# Refining a minibinder against a PD(D/E)XK endonuclease domain-containing protein

The target is a PD(D/E)XK endonuclease domain-containing protein, or possibly one domain of it: MEISEVHKWERAVTMLLNVLGWDLEWVGKEDKSWDAEGYSMYNRKVVIEMKFRDKYYEEKLLEKYKYDKLMELPDDIIKIYFVNDPKANYMFWLDKIDMPEPTELYCPSTTIWNSKKIKKQVYLLKENMASRINLNTN

The starting design is a helical minibinder of 68 residues: MDKQLKRFIEEFIIEGLSMVDKEDPDFKELLSKRIEELSEVLNEMADSRKDKRVVIKVRERLEDFLAQ

A model of the two together, with the target as the first chain:
């Protein structure tokens, strides 16, 4: 998926949440580690990282460096990892879940015959750790 | 927009609206203003007549909610 297409999806999710009463600004063009920021429908400060997957995986991948960047933010800011895949929408409330131990995965850098695989530290988040779009977690 | 995306947008709306106090006049006014903003973004994403029909149906669903 091209960057411009991903940005359109991020804007659509941002606007959909705003229809539901959130007050978000899309910031995916900016040099930030998240895609939207603002206030939830309950007037709580939030940031949202978004991932759009073309395939269903039971465990949702979050790169550790992204998680670490999000968690550097002050504790009064809620950190959300949003995932869309062919099965559903998932909201991971990162402040409330017990993170599993990180895992190393090999990711191919290219499809060329002798390409190097790159180890990345990731979290594999089980589907049941997520909530649906608009759960009140007060 | 494929069928999965249409269902995904409808799930946002259906699940989210079920959590809102339908009798709150501030919410209904906010939704009315936000319908136009959402429609503009979705129309930018629409590449075909099929996609444009999805946008129209989403808008109609939101307007039906306002008219309850």
């Amino acid at each position: 998926m091209e960057i411009s297409e991903v940005h359109k999806w991020e804007r659509a999710v941002t606007m959909l949440l705003n229809v539901l009463g959130w007050d978000l600004e899309w910031v995916g063009k900016e040099d930030k580690s998240w895609d939207a920021e603002g206030y939830s429908m309950y007037n709580r400060k939030v940031v949202i990282e978004m991932k759009f997957r073309d395939k269903y995986y039971e465990e949702k991948l979050l790169e550790k460096y992204k998680y670490d960047k999000l968690m550097e933010l002050p504790d009064d800011i809620i950190k959300i990892y949003f995932v869309n895949d062919p099965k559903a929408n998932y909201m991971f409330w990162l402040d409330k879940i017990d993170m599993p131990e990180p895992t190393e995965l090999y990711c191919p850098s290219t499809t060329i015959w002798n390409s190097k695989k790159i180890k990345k530290q990731v979290y594999l988040l089980k589907e049941n750790m997520a909530s649906r779009i608009n759960l009140n977690t007060n | 927009m494929d069928k999965q995306l249409k269902r995904f947008i409808e799930e946002f709306i259906i699940e989210g609206l079920s959590m809102v106090d339908k009798e709150d006049p501030d919410f209904k006014e906010l939704l009315s203003k936000r319908i136009e903003e959402l429609s503009e973004v979705l129309n930018e994403m629409a590449d075909s007549r099929k996609d444009k029909r999805v946008v129209i149906k989403v808008r109609e669903r939101l307007e039906d909610f306002l008219a309850q």

All structures and binding effects described here are computed predictions, with no laboratory measurement behind them.

The binder meets the target mainly through its first two helices. On helix 1, Phe8 and Phe12 rest on a largely hydrophobic surface that includes target Val13, Leu16, Leu17 and Phe82. Helix 2 lays Leu31, Leu38, Val41 and Met45 along a target helix, from Val19 back to Lys8. Polar contacts flank this strip: binder Arg34 hydrogen-bonds to the backbone of target Asn18 and Trp22, and binder Glu44 forms a salt bridge with target Arg11. Each round modifies the best design so far, called the baseline.

1. Changing glutamine 4 to arginine and leucine 31 to methionine has the predicted consequence of greatly strengthened binding. On helix 1, Gln4 only rests against target Pro86. Arg4 lies against target Trp9 and Asp85, hydrogen-bonds to Asn84 and the Arg53 backbone, and forms a salt bridge with Asp54. Met31 touches target Val19 as leucine does. The new polar network is the likelier source of the gain, though this round cannot separate the changes. Both enter the baseline.

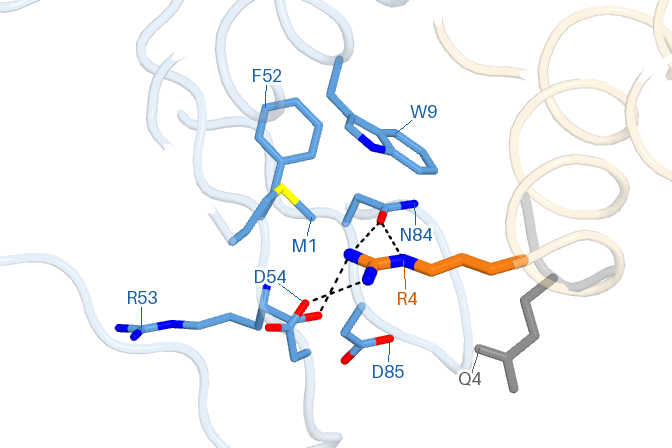
Glutamine 4 to arginine near target Trp9, Arg53, Asp54 and Asn84, with the old side chain gray, the new one orange and target residues blue. In every panel, a dashed line is a polar contact in that particular model; the text counts only contacts that most of the models share.

2. For leucine 42 to glycine, the computed verdict is strongly detrimental. Leu42 only grazes target Ala12, yet the variant cannot be placed reliably on the target. Glycine removes a hydrophobic side chain and loosens the backbone, so it may destabilize helix 2. Leucine stays.

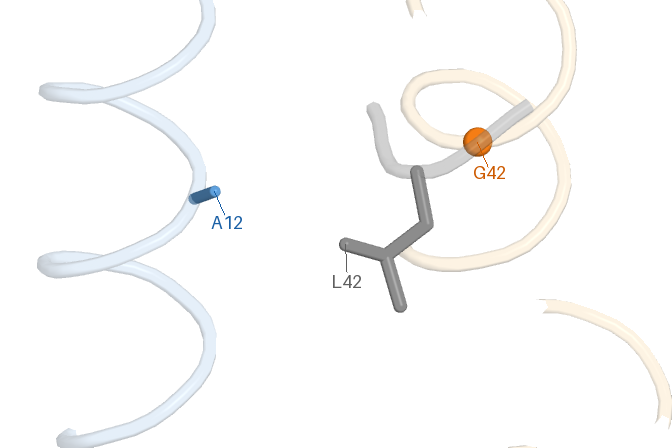
Leucine 42 to glycine beside target Ala12, with the variant laid onto the earlier design's pose.

3. With valine 58 changed to alanine, modelled binding appears greatly enhanced. Neither side chain at this helix 3 position keeps contact with the target. Binder Glu11 gains a contact with target Ala88, but that hardly explains so large an effect. The smaller residue may let the binder's helices settle differently. Ala58 is carried forward.

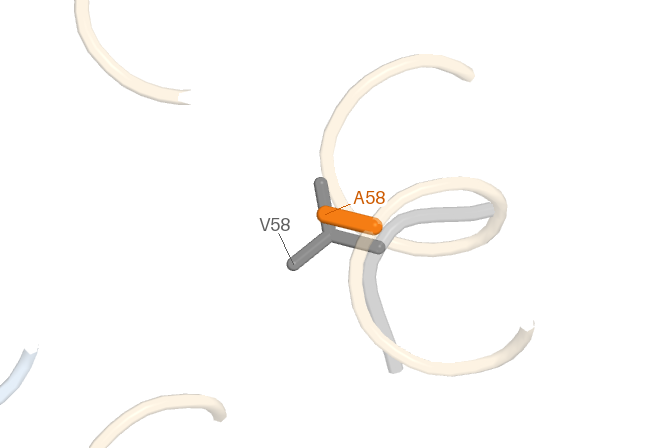
Valine 58 to alanine, with no target residue close enough to draw.

4. Compared with the baseline, the binder carrying phenylalanine 27 to serine shows a loss of predicted affinity. Phe27, on helix 2, leans on target Leu20, whereas serine makes no lasting contact. A small polar group probably cannot replace the ring's hydrophobic surface, even though binder Ile35 now reaches target Val19. The change is dropped.

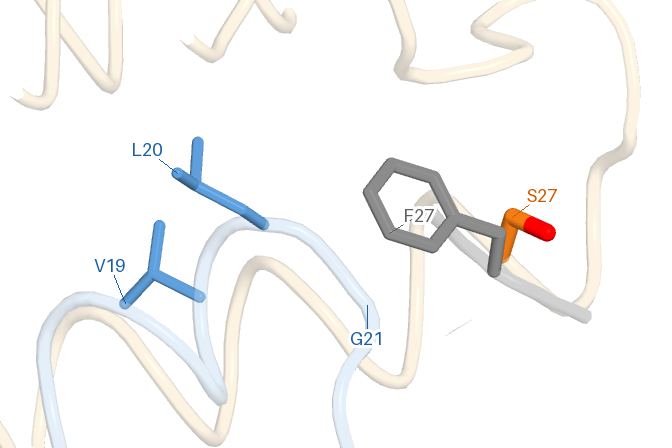
Phenylalanine 27 to serine near target Val19, Leu20 and Gly21.

5. Changing isoleucine 14 to aspartate and methionine 45 to leucine, in helices 1 and 2, is predicted to favor binding. Position 14 has no stable target contact either way. Leu45 stays against target Lys8 and Trp9 but gives up Ala12. Among shifts elsewhere, binder Glu15 gains a hydrogen bond to the target Ile133 backbone, and the binder's Gly16 backbone gains one to target Asn134. Neither change can be credited alone, and both are kept.

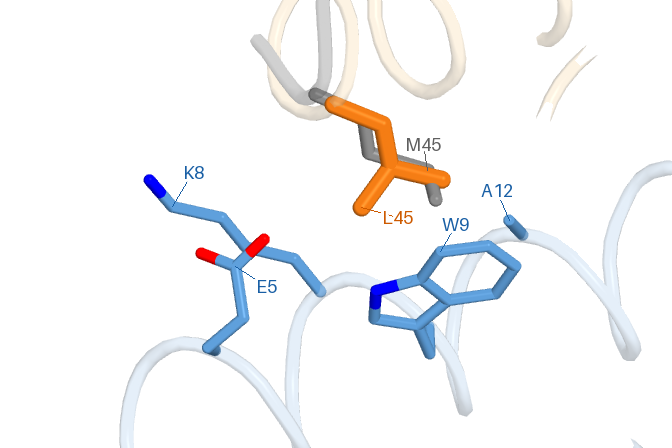
Methionine 45 to leucine near target Glu5, Lys8, Trp9 and Ala12.

6. The bottom line on glutamate 37 to glutamine is that predicted binding is essentially unaffected. This helix 2 residue's contact with target Met15 becomes marginal, and binder Gly16 loses its hydrogen bond. Meanwhile, binder Met19 and Val20 pick up target Met41 and Leu20. The negative charge seems dispensable, but the baseline keeps Glu37.

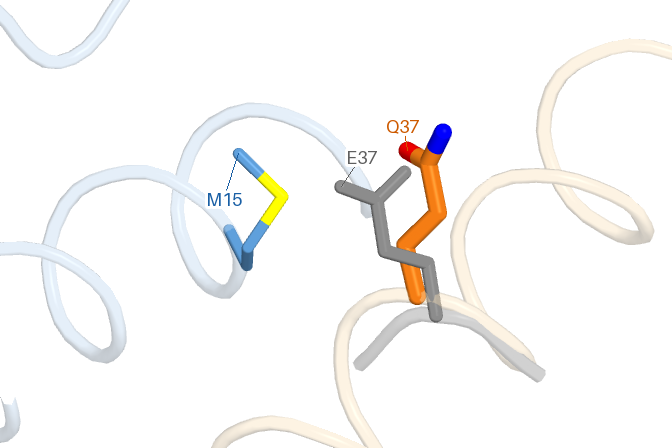
Glutamate 37 to glutamine beside target Met15.

7. The expected consequence of phenylalanine 27 to tyrosine with leucine 62 to methionine is weakened binding. Tyr27 keeps target Gly21 and hydrogen-bonds to the Val19 backbone, but loses Leu20. On helix 3, Met62 only brushes target Val19, which leucine contacts fully. The added hydrogen bond may not repay the lost hydrophobic contact, although either change could be responsible. Neither is kept.

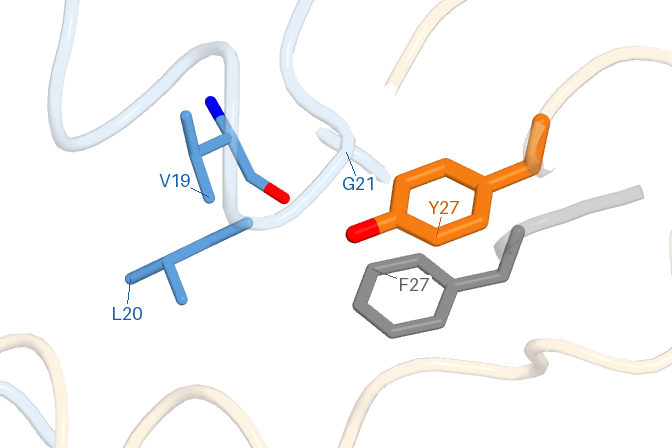
Phenylalanine 27 to tyrosine near target Val19, Leu20 and Gly21.

8. On phenylalanine 12 to leucine with leucine 38 to isoleucine, the predicted verdict is severely detrimental. Phe12 spans target Leu16, Leu17, Leu20, Phe82, Asn89 and Ile133, while Leu12 reaches only Leu16 and Ile133. Ile38 retains target Met15, Leu16 and Val19. An underfilled site at position 12 is the visible suspect, but isoleucine's different branching could also matter. The baseline stands.

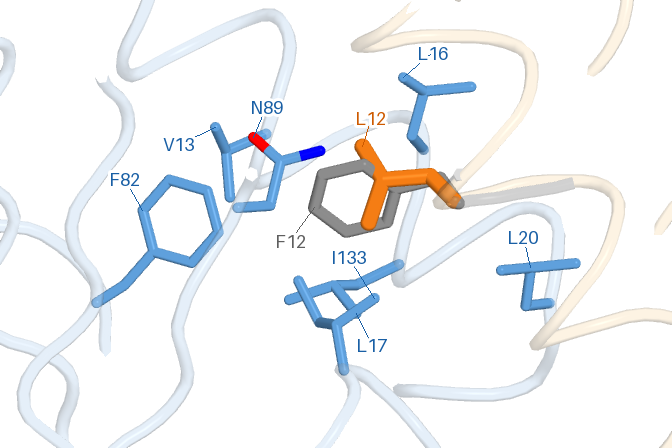
Phenylalanine 12 to leucine among target Leu16, Leu17, Leu20, Phe82, Asn89 and Ile133.

9. In the presence of arginine 4 to lysine and methionine 31 to isoleucine, computed binding appears sharply diminished. Lys4 preserves the bonds to target Asp54 and the Arg53 backbone, but loses the Asn84 hydrogen bond and contact with Asp85 and Pro86. Ile31 scarcely reaches target Val19. Lysine's charge may be an incomplete substitute for arginine's broad hydrogen-bonding head, though the two changes are confounded. Both are discarded.

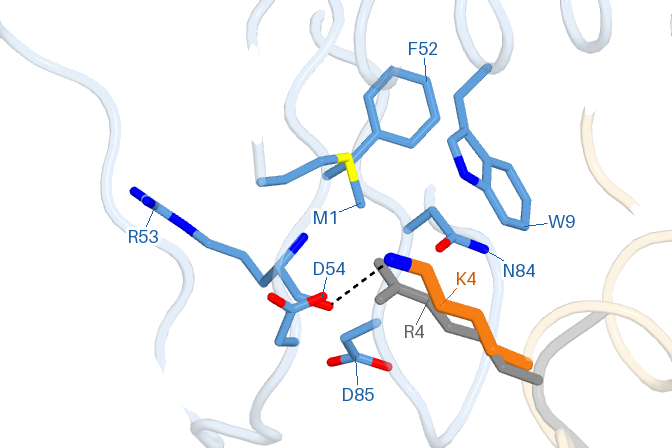
Arginine 4 to lysine near target Trp9, Arg53, Asp54, Asn84 and Asp85.

10. Relative to the baseline, the binder with leucine 5 to histidine shows a large loss of predicted affinity. His5, on helix 1, makes fuller contact with target Trp9 than leucine does. However, neighboring binder Arg4 loses target Trp9, Asp85 and its hydrogen bond to Asn84. The ring plausibly gains its contact at the expense of a more valuable network. Leu5 remains.

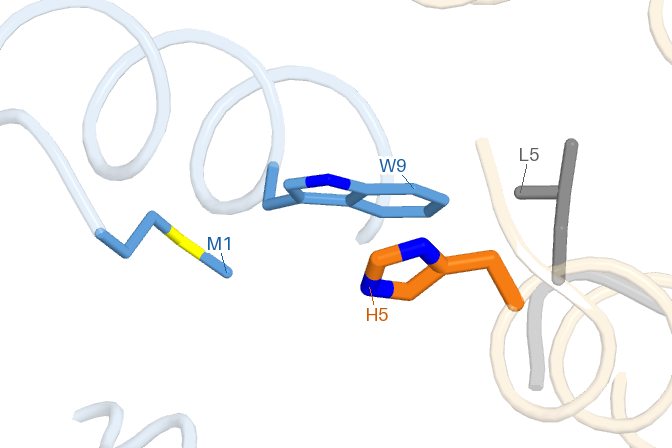
Leucine 5 to histidine near target Met1 and Trp9.

11. Changing valine 41 to isoleucine and leucine 45 to threonine, on the binding face of helix 2, is predicted to disfavor binding heavily. In the baseline, Val41 meets target Arg11 and Ala12, and Leu45 meets target Lys8 and Trp9. The variant has no dependable bound arrangement to inspect. Crowding at 41 and lost hydrophobic surface at 45 are both possible causes. Neither change is adopted.

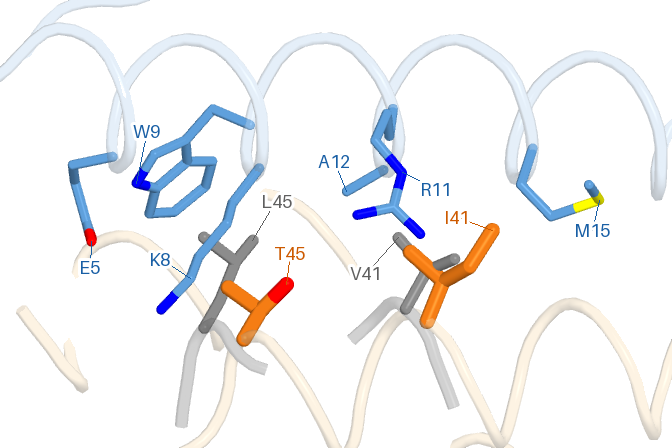
Valine 41 to isoleucine and leucine 45 to threonine near target Lys8, Trp9, Arg11 and Ala12.

12. For arginine 4 to glutamine, the bottom line is poorer predicted binding. Gln4 still hydrogen-bonds to target Asn84 and the Arg53 backbone, but lacks the Asp54 salt bridge and the Trp9 contact. This reversal isolates one of the changes from round 1 and shows that arginine itself contributes, probably through both charge and reach. Arg4 is retained.

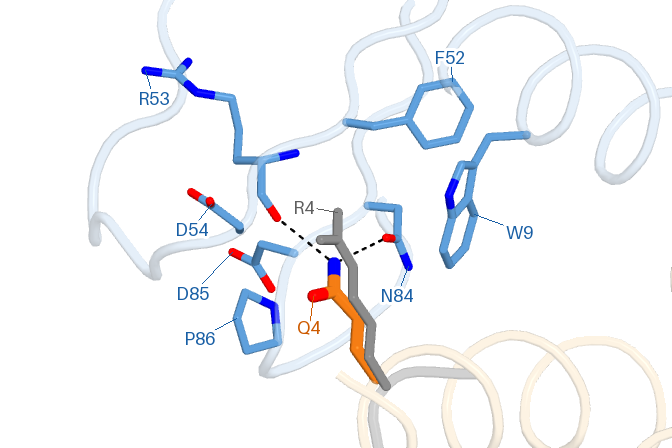
Arginine 4 to glutamine near target Trp9, Arg53, Asp54, Asn84 and Pro86.

13. Changing leucine 38 to phenylalanine has the modelled consequence of weaker binding. The ring keeps target Leu16 and Val19 but loses Met15, while binder Leu42 now touches target Leu16. Both side chains are hydrophobic, so shape seems to matter in the middle of helix 2. The baseline keeps leucine.

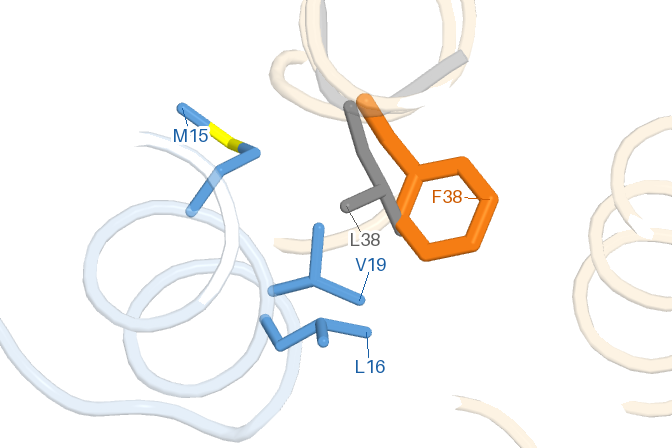
Leucine 38 to phenylalanine against target Met15, Leu16 and Val19.

14. For isoleucine 13 to leucine, the computed verdict is beneficial. Ile13, on helix 1, has no persistent target contact, whereas leucine lightly touches target Leu16 and Leu20. Binder Met19 and Val20 gain target Met41 and Leu20, although binder Gly16 loses its hydrogen bond. Those same shifts bring no gain in round 6, so leucine's own fit or its preference for helices may be what helps. Leu13 joins the baseline.

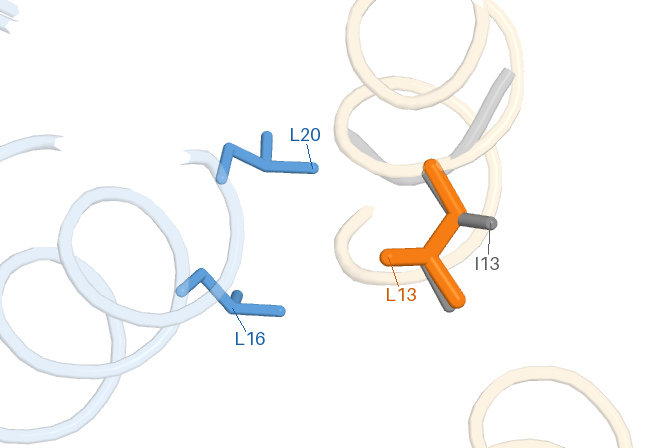
Isoleucine 13 to leucine near target Leu16 and Leu20.

15. With glutamate 15 changed to serine and leucine 38 to arginine, predicted binding appears drastically diminished. Glu15, on helix 1, normally lies against target Arg132 and Ile133, and Leu38 against target Met15, Leu16 and Val19. No trustworthy placement emerges for the variant. Forcing a charge onto that hydrophobic patch is a likely cause, but losing glutamate may contribute. Both changes are set aside.

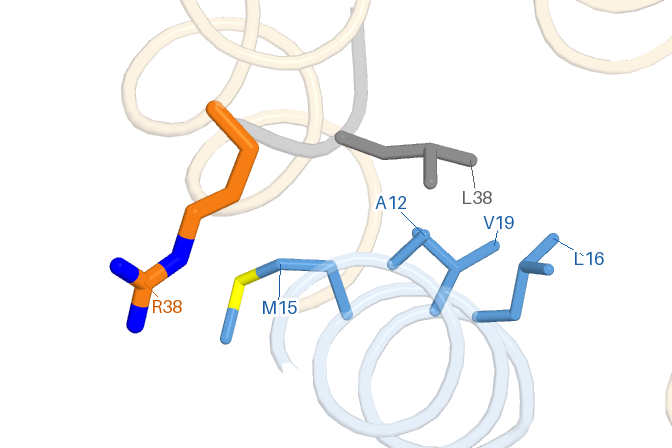
Leucine 38 to arginine near target Met15, Leu16 and Val19, with the variant laid onto the earlier design's pose.

16. Against the baseline, the binder carrying glycine 16 to serine shows a loss of computed affinity. Gly16, on helix 1, only skims target Leu20 and Asn134. Serine sits against the former and hydrogen-bonds to the latter, while binder Met19 loses target Met41. These contacts do not clearly explain the loss, though space may be tight here. Glycine stays.

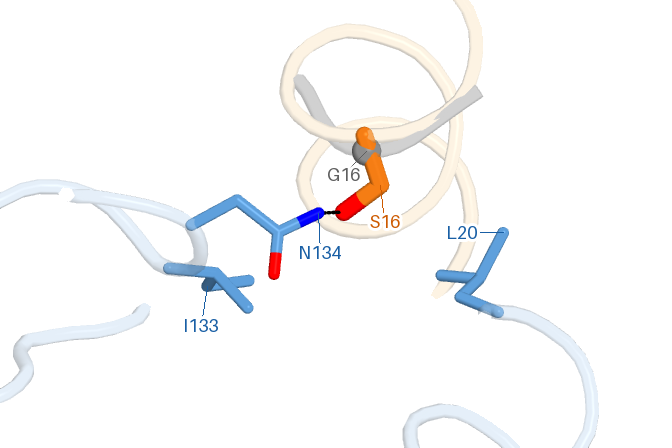
Glycine 16 to serine near target Leu20, Ile133 and Asn134.

17. Changing methionine 19 to valine, at the end of helix 1, is predicted to have a roughly neutral influence on binding. Both side chains contact target Met41 and Asn134, which suggests that a shorter hydrophobic residue is enough here. The baseline retains methionine.

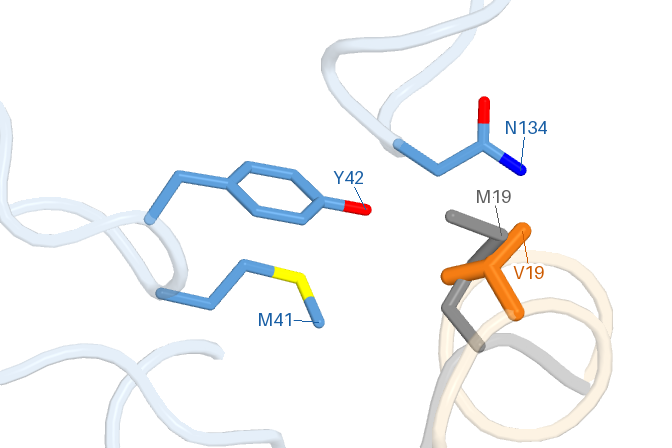
Methionine 19 to valine near target Met41, Tyr42 and Asn134.

18. The bottom line on leucine 45 to aspartate is much poorer predicted binding. Leucine rests on target Lys8 and Trp9, while the aspartate variant finds no reliable position on the target. A short, charged side chain probably cannot cover the tryptophan ring and lysine's hydrocarbon stem, and nearby target Glu5 may repel it. Leu45 is kept.

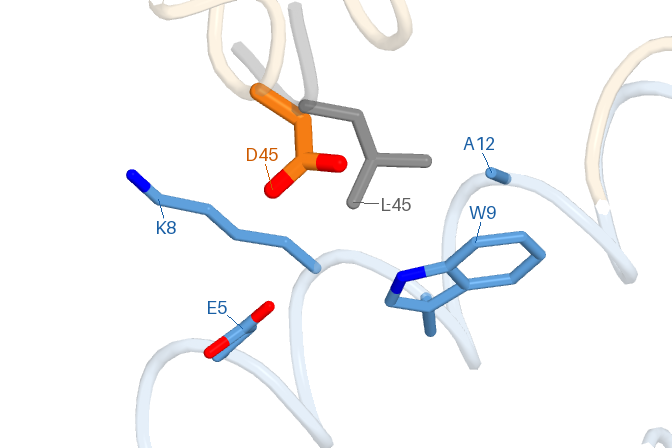
Leucine 45 to aspartate near target Glu5, Lys8, Trp9 and Ala12.

The best design overall is the baseline from round 14, carrying Arg4, Leu13, Asp14, Met31, Leu45 and Ala58. It is predicted to bind far better than the starting design, and its interface is modelled with confidence.

Its sequence is: MDKRLKRFIEEFLDEGLSMVDKEDPDFKELMSKRIEELSEVLNELADSRKDKRVVIKARERLEDFLAQ

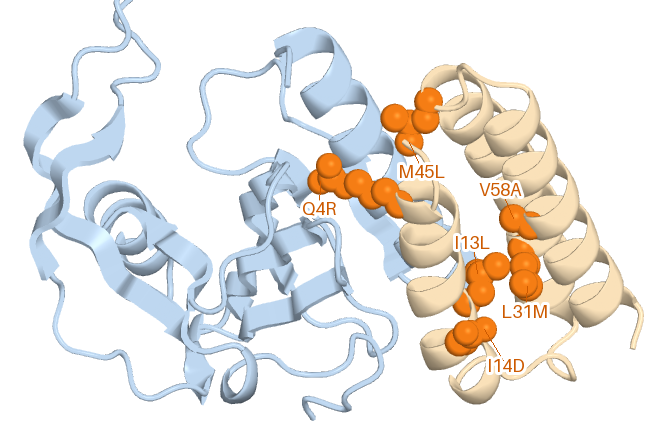
The final complex, with the target pale blue, the binder pale orange and side chains that differ from the start as orange spheres.

For this target, the predictions favor a closely fitted hydrophobic center with polar anchors around it. On binder helix 1, that means arginine at 4, reaching target Asp54, Asn84 and Trp9, and the rings of Phe8 and Phe12 around target Leu16. On helix 2, it means phenylalanine at 27, leucine at 38 against target Met15, Leu16 and Val19, and a hydrophobic residue such as leucine at 45 against target Trp9. Binder Val41 fills out that strip, while Arg34 and Glu44 form salt bridges with target Asp23 and Arg11. Binder Phe8, Arg34 and Glu44 are never varied, and Phe12 and Val41 only alongside other changes, so their requirements are less certain.

The predictions also favor binder Leu5, Leu13, Gly16, Leu42 and Ala58, which touch the target little or not at all, and they tolerate conservative changes at 19 and 37. They argue against charged or small polar residues on the hydrophobic strip, glycine at 42, a bulky ring at 38, and new contacts that disturb Arg4.